User: What is the starting design, and how does it sit on its target?

Reply: It is an antibody Fv against a Microvirus nonstructural protein, possibly just one domain of it.

Target: MILGIYSIRDKKTGYLTPTVDQNDAAAKRNFEHAMMQESNLLFSHPEDYALYRIGDFNSDTGFIVPRDPELIIDGFGYGRGDE

Starting design: VH: QVQLVQSGAEVKKPGSSVKVSCKASGGSIRNLIIGWVRQAPGQGLEWVGSVFVLRGSANYARKFQGRVTITADKSSNIAYMELTSLRFEDTAVYYCARYDLSPPPGGGGFSGYRMDVWGQGTTVTVSS VL: QSALTQPPSASGSPGQSVTISCTGTYNDVRDYEPVSWYQQHAGKVPKLMIFEDSKRASGVPDRFSGSKSGNTASLTVSGLQAEDEADYYCSSPGGLVFSMVFGGGTKLTVL

Computed backbone of the complex, before any changes:
Amino acid sequence: MILGIYSIRDKKTGYLTPTVDQNDAAAKRNFEHAMMQESNLLFSHPEDYALYRIGDFNSDTGFIVPRDPELIIDGFGYGRGDE
Amino acid sequence: QVQLVQSGAEVKKPGSSVKVSCKASGGSIRNLIIGWVRQAPGQGLEWVGSVFVLRGSANYARKFQGRVTITADKSSNIAYMELTSLRFEDTAVYYCARYDLSPPPGGGGFSGYRMDVWGQGTTVTVSS
Amino acid sequence: QSALTQPPSASGSPGQSVTISCTGTYNDVRDYEPVSWYQQHAGKVPKLMIFEDSKRASGVPDRFSGSKSGNTASLTVSGLQAEDEADYYCSSPGGLVFSMVFGGGTKLTVL
């Protein structure tokens, strides 16, 4: 099975530790859900984060295939003042 | 059961502003995402923006960026949409709706935005 | 670019089946992007019918069904009834958190 490798990009520091999810929709759901949690850093600074797909993981073979980072969903952009 | 009741119809001149309210009853808006959708006469549905009420963070459709502000007051249980620099083409019915992000019955499935509870709509007419 | 394309109209006789399509670009209806369908009778507010491509909202008759293949979602109304005459809109998530895109709508006429 081909799974997605995802990284949350902190627009101020870079890409965070990647995770694996079934597909883009599952990764989006997890990202959005994390933003709704008051204890999460994504909640405190939602405008600093975006979700990218950076590779594929084959769960049958263990192979990882890197991809050019693809923006899956952007966070909130309207509270920053730099746009 | 949450119900959304919107403020009454508005007649506005070009260049002015309108602020539409959306009051929730039967539940709190605190943990909700409230979206705004408009429909010009004879036209389709158009997403305007949404607010994640707990954080107070909002996103807007690109065409409204800079003219729209979507907010919420958790204590009064009211969400607001303000649209400034009104034009004739802003004449529309403006709906608020809550997003339902709950898992469907039987579990499984993907995160999907769905608007399950809608306000009755607010007609905004922009005329000279 | 963030457009969902629907036919502007569809029609059928009572008892027939009608399928309404909703086609995005690869950027709008990607693999696993959930599609929802809304029904709007003239002068009424929209009502959620289908979500996550094929799941019926509470109280929606099972003659309404949804499917998706590639970048095209479909709403099928079987056993058409007069009250099915309405506008139908598809929607999917946009490129910003909690953003949405609607299709242009399809007017369904029951002959």

All structures and outcomes here are unverified predictions from a structural model. Numbering is sequential along each chain. Antibody residues are marked heavy or light, and unmarked ones belong to the target.

Heavy CDR-H2 lies against Met36, Phe43 and Phe76, while CDR-H3 meets the helix carrying Arg29 and Glu32. Light CDR-L3 runs along the strand at Ile73 and Asp74, and light Glu33 forms a salt bridge with Lys28.

User: The first mutant has arginine in place of heavy Ser57, which rests on Phe76, and asparagine in place of heavy Ser111, which rests on Arg29. How does it fare?

Reply: It ranks lower than the start, with no reliable pose. Either larger side chain may crowd its neighbours.

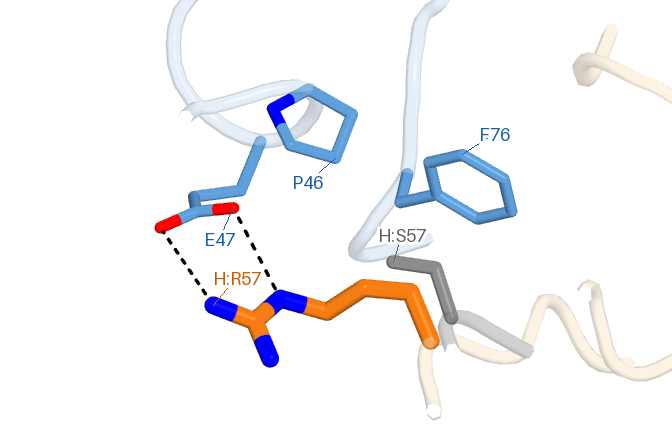
Arginine replacing heavy Ser57 near Phe76, with the old side chain gray, the new orange and the target blue. In every panel, a dashed line is a polar contact in that particular model; the description keeps to bonds found in a majority of the models.

User: What about phenylalanine in place of heavy Leu101, which contacts Met36, and isoleucine in place of light Leu96, which contacts Asp74 and Tyr78?

Reply: Predicted affinity increases, making this the best design so far. Heavy Phe101 keeps Met36, while light Ile96 only grazes Glu32 and Ile73. The pose shifts, bringing heavy Pro105 onto Met36 and heavy Phe110 onto Glu32 and His33. Aromatic rings suit methionine, but either change could be responsible.

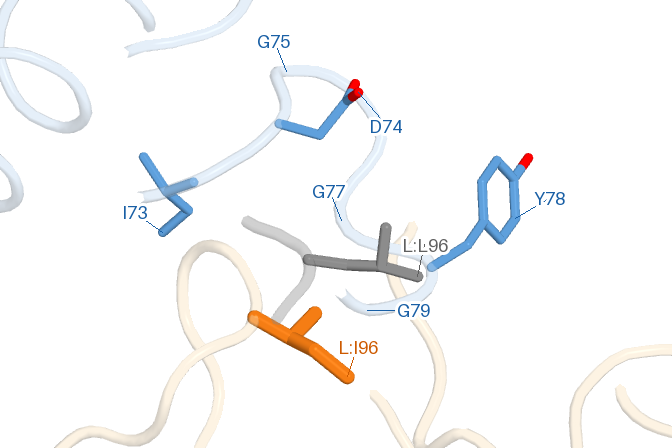
Isoleucine replacing light Leu96 near Ile73, Asp74 and Tyr78.

User: Building on that, what of histidine in place of heavy Gly109, which brushes His33, and phenylalanine in place of light Glu33, which pairs with Lys28 and Arg29?

Reply: The predicted effect is strongly negative, and the pose is uncertain. Phenylalanine cannot form those salt bridges, and histidine may strain the loop.

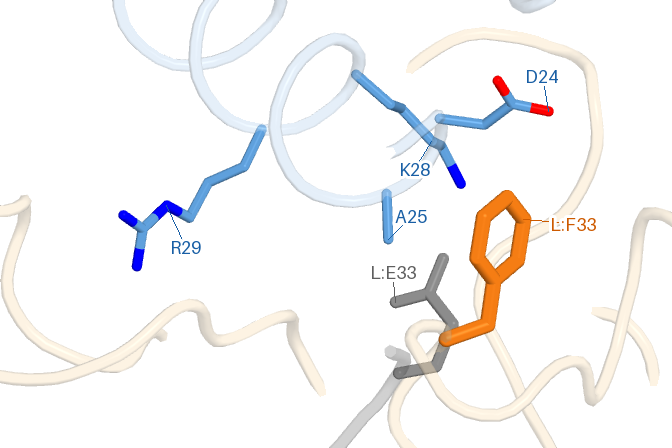
Phenylalanine replacing light Glu33 near Lys28 and Arg29.

User: Heavy Arg55 bonds to the Phe43 backbone, lies against Pro46 and pairs with Glu47. Heavy Phe110 covers Arg29, Glu32 and His33. What happens with phenylalanine in place of heavy Arg55 and leucine in place of heavy Phe110?

Reply: This ranks far lower, without a dependable pose. Losing the charge, the broad ring or both is the likely cost.

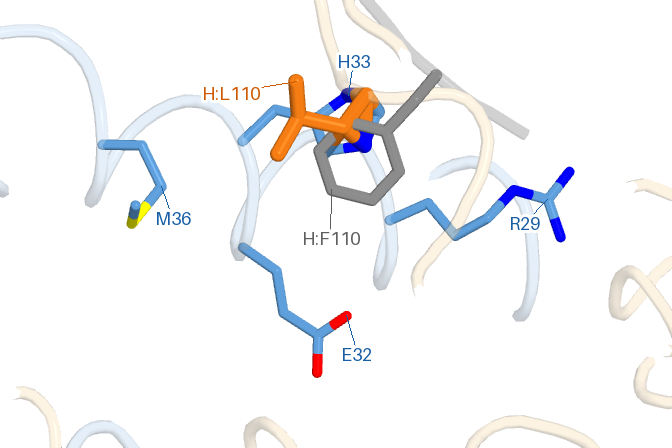
Leucine replacing heavy Phe110 near Arg29, Glu32 and His33.

User: And glycine in place of that heavy Arg55, with threonine in place of heavy Phe110?

Reply: Predicted affinity decreases. In a shifted pose, heavy Gly55 only skims Phe43 and heavy Thr110 skims Arg29. Both seem too short to replace the lost packing.

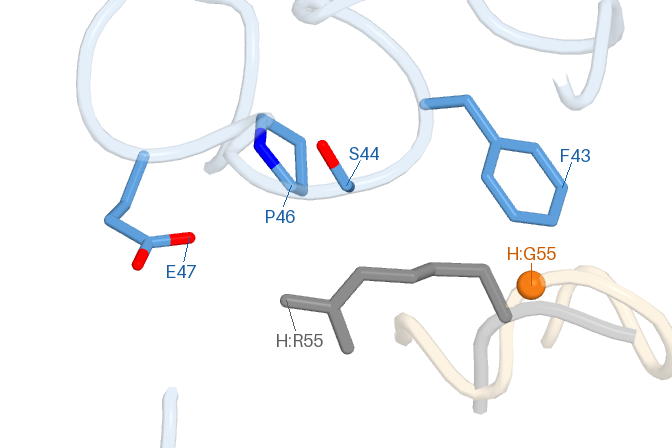
Glycine replacing heavy Arg55 near Phe43, Pro46 and Glu47.

User: How about alanine in place of heavy Phe110, and proline in place of light Gly95, which grazes Ile72 and Ile73?

Reply: The pair is predicted to impair binding. Heavy Ala110 hardly reaches Arg29, light Pro95 only brushes Ile73, and heavy Pro105 leaves Met36. The missing ring may matter, though proline could also distort its loop.

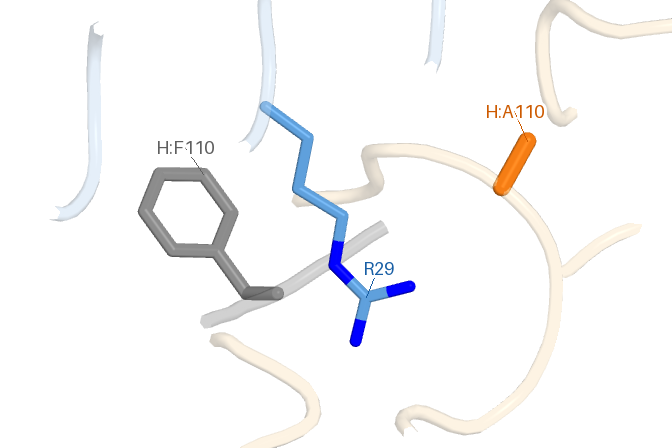
Alanine replacing heavy Phe110 near Arg29, with the old binder laid onto the new pose.

User: What of proline in place of heavy Leu54, which sits against Glu38 and Phe43, and arginine in place of heavy Tyr113, which skims Arg29 and Glu32?

Reply: Predicted affinity decreases sharply, and no pose is trustworthy. Proline may bend CDR-H2, and the new arginine may repel Arg29.

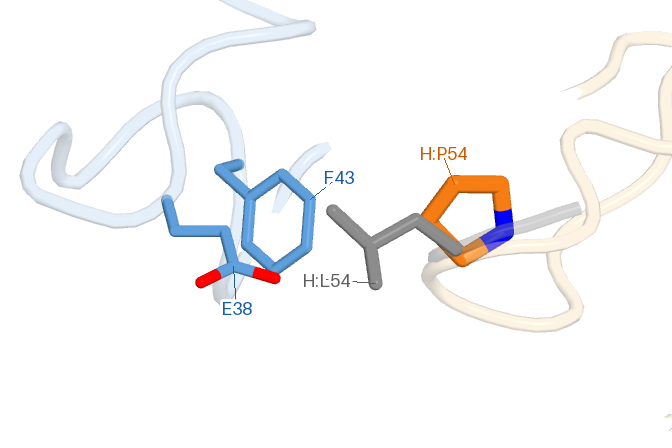
Proline replacing heavy Leu54 near Glu38 and Phe43.

User: Suppose aspartate goes in place of heavy Arg55, the partner of Glu47, and alanine in place of heavy Gly109, beside His33?

Reply: The mutant ranks lower and its placement is unclear. A negative charge facing Glu47 is a plausible cause, though the alanine may contribute.

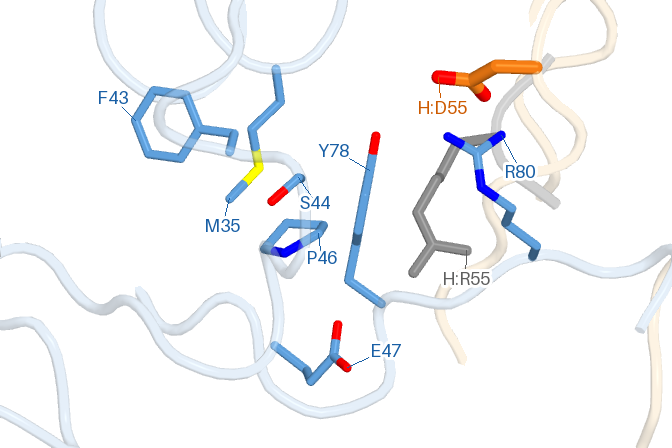
Aspartate replacing heavy Arg55 near Phe43 and Glu47.

User: And aspartate in place of heavy Ser57, now just brushing Phe76, with phenylalanine in place of light Tyr32, which rests on Asn23?

Reply: The predicted effect is negative, with no reliable pose. Charge may be unwelcome beside Phe76, or the tyrosine hydroxyl may be missed.

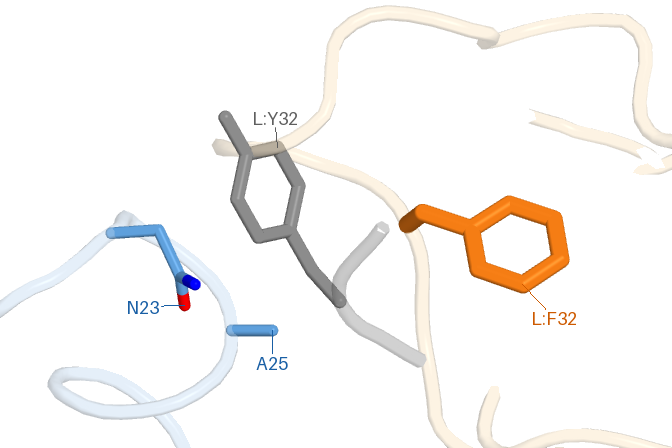
Phenylalanine replacing light Tyr32 near Asn23 and Ala25.

User: Light Ile96 grazes Glu32 and Ile73, and light Phe98 lies against Glu32 and Met36. What does histidine in place of each do?

Reply: It is predicted to impair binding severely, leaving the pose in doubt. Polar rings probably serve this largely hydrophobic patch poorly.

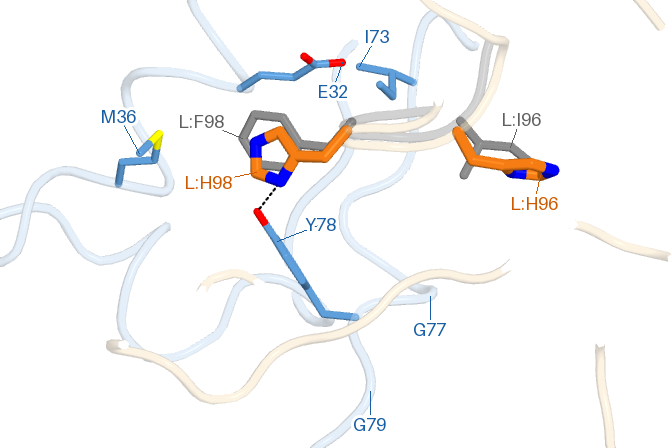
Histidines replacing light Ile96 and light Phe98 near Glu32, Met36 and Ile73.

User: What about glycine in place of heavy Asn59, which bonds to the Gly77 backbone, and histidine in place of light Tyr32, against Asn23?

Reply: This ranks higher and becomes the best design so far. Heavy Gly59 only grazes Gly77, but light His32 adds a hydrogen bond to Asn23. Heavy Arg55 gains bonds to the Met35 and Gln37 backbone, and light Gly95 bonds with Asp74, while CDR-H2 loses packing on Phe43. The new bonds may outweigh the losses.

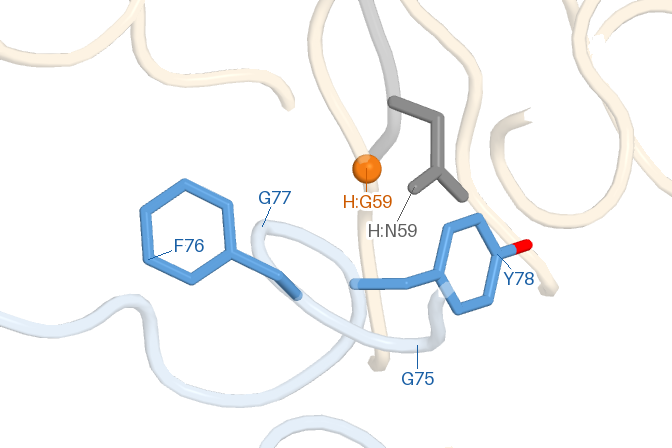
Glycine replacing heavy Asn59 near Phe76 and Gly77.

User: From there, what of glutamate in place of heavy Gly59, beside Gly77, and alanine in place of light Ile96, which skims Glu32, Ile73 and Asp74?

Reply: It ranks far lower, with no dependable pose. Glutamate may bury a charge, and alanine may leave CDR-L3 less supported.

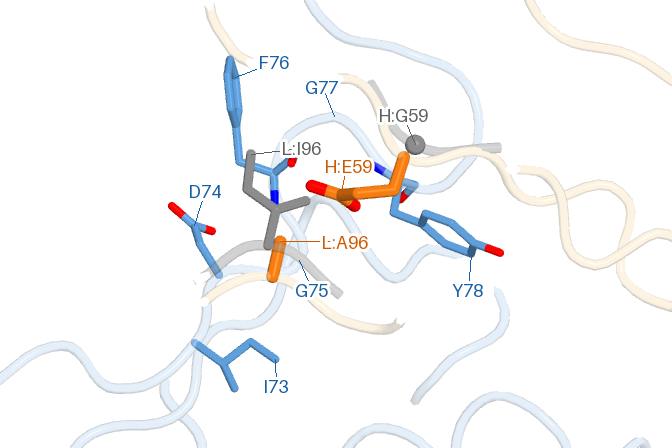
Alanine replacing light Ile96 and glutamate replacing heavy Gly59 near Ile73 and Gly77, laid onto the earlier design's pose.

User: And isoleucine in place of heavy Phe52, which contacts Met36, with leucine in place of light His32, bonded to Asn23?

Reply: Predicted affinity decreases. Heavy Ile52 meets Phe76 instead of Met36, and light Leu32 touches Asn23 without bonding. Either loss could account for it.

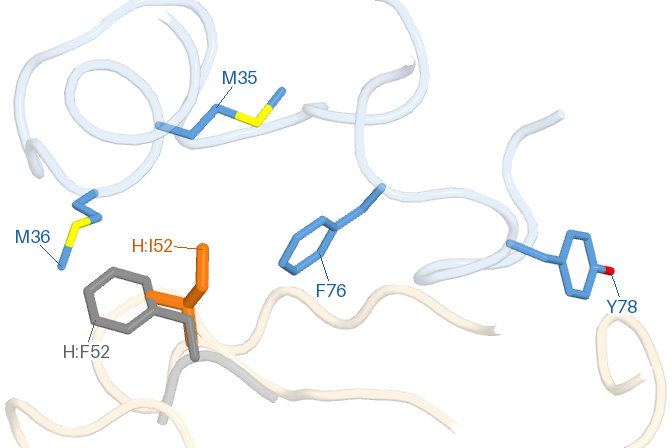
Isoleucine replacing heavy Phe52 near Met36 and Phe76.

User: How about phenylalanine in place of heavy Gly59, beside Gly77, and lysine in place of heavy Pro104, which has no steady contact?

Reply: The predicted effect is positive, so this is now the best design so far. Heavy Phe59 rests on Met35 and Gly77, and heavy Lys104 hydrogen-bonds to Asn30. The pose shifts, restoring CDR-H2 packing on Phe43, while heavy Arg55 gives up its Met35 and Gln37 bonds. Both new side chains plausibly help by reaching further.

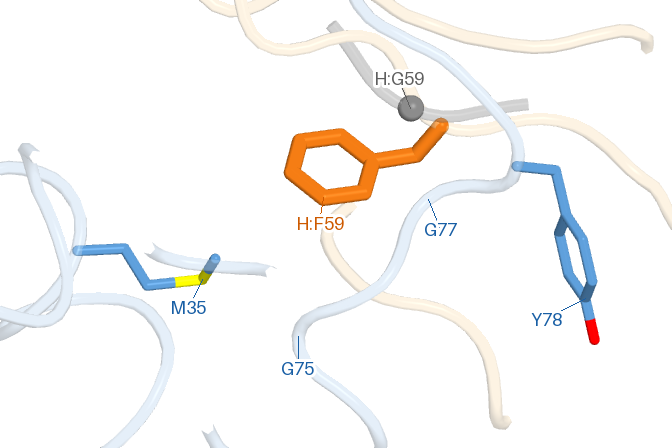
Phenylalanine replacing heavy Gly59 near Met35 and Gly77.

User: What of valine in place of heavy Ile33, which contacts Met36, and alanine in place of heavy Gly108, which brushes Asn30 and His33?

Reply: These are predicted to improve binding, and both carry forward. Heavy Val33 only grazes Met36, and heavy Ala108 has no steady contact, so the contacts do not explain the gain.

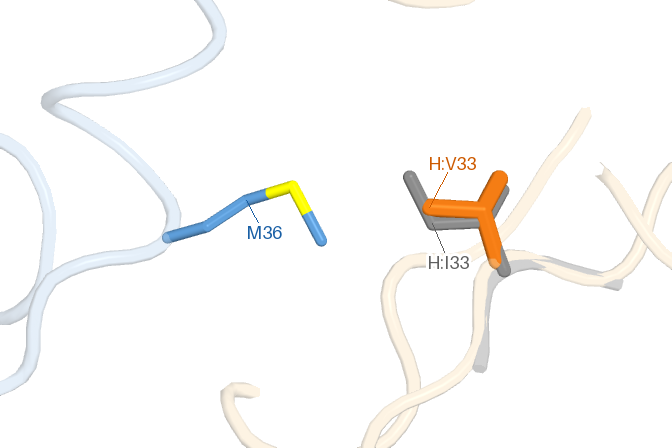
Valine replacing heavy Ile33 near Met36.

User: And valine in place of heavy Gly109, which skims His33, with histidine in place of heavy Phe110, now on His33 and Met36?

Reply: The predicted effect is strongly negative. Heavy Val109 presses against Arg29, Asn30 and His33, and heavy His110 touches Arg29 and bonds to Glu32. However, position 110 of the heavy chain no longer covers Met36, and heavy Lys104 loses Asn30. The new contacts apparently fail to compensate.

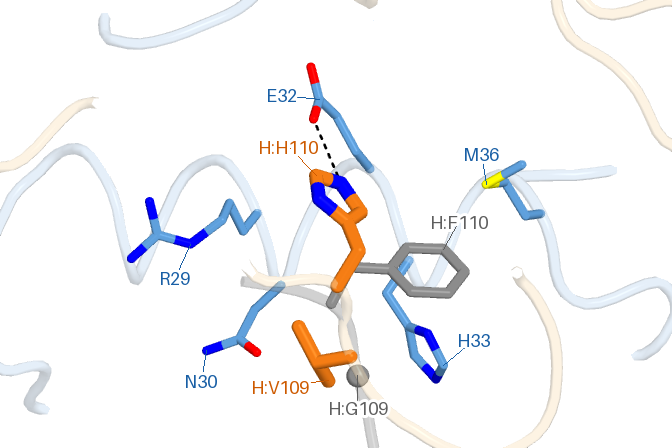
Histidine replacing heavy Phe110 and valine replacing heavy Gly109 near Arg29, Glu32 and His33.

User: What about asparagine in place of light Asp31, which has no steady contact, and glutamate in place of light Gly95, which grazes Lys28, Ile72, Ile73 and Tyr78?

Reply: The ranking is essentially unchanged, and neither is kept. Light Asn31 brushes Asp24, and light Glu95 brushes Ile72 and Ile73. Both seem peripheral.

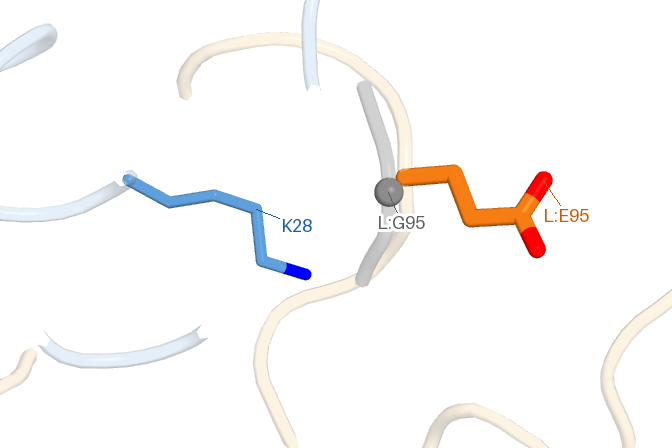
Glutamate replacing light Gly95 near Lys28.

User: Which design is best overall?

Reply: The one with heavy Val33, Phe59, Phe101, Lys104 and Ala108, plus light His32 and Ile96. It ranks far higher than the start, and its interface is predicted with confidence.

Final design: VH: QVQLVQSGAEVKKPGSSVKVSCKASGGSIRNLVIGWVRQAPGQGLEWVGSVFVLRGSAFYARKFQGRVTITADKSSNIAYMELTSLRFEDTAVYYCARYDFSPKPGGAGFSGYRMDVWGQGTTVTVSS VL: QSALTQPPSASGSPGQSVTISCTGTYNDVRDHEPVSWYQQHAGKVPKLMIFEDSKRASGVPDRFSGSKSGNTASLTVSGLQAEDEADYYCSSPGGIVFSMVFGGGTKLTVL

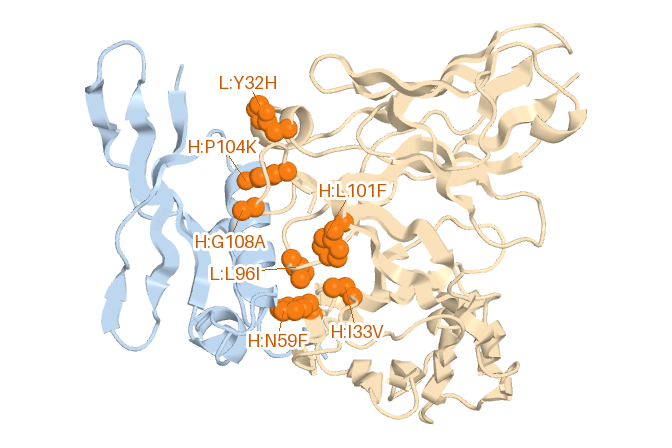
The whole final complex, with the target pale blue, the binder pale orange and changed side chains as orange spheres.

User: So what does this target want from a binder?

Reply: The predictions favor hydrophobic, mostly aromatic cover for Met35 and Met36, supplied by heavy Phe52, Phe59, Phe101 and Phe110 and light Val97 and Phe98, with heavy Leu54 against Phe43. Around that core, they favor complementary charges: heavy Arg55 opposite Glu47, and light Glu33 opposite Lys28 and Arg29. Polar side chains suit the asparagines, with heavy Lys104 at Asn30 and light His32 at Asn23.

They disfavor shrinking the core rings or making them polar, removing those salt bridges, putting proline at heavy 54, enlarging heavy Gly109, and placing charge at heavy 57 or 59. Since every mutant combines two changes, each preference for a single position remains an inference.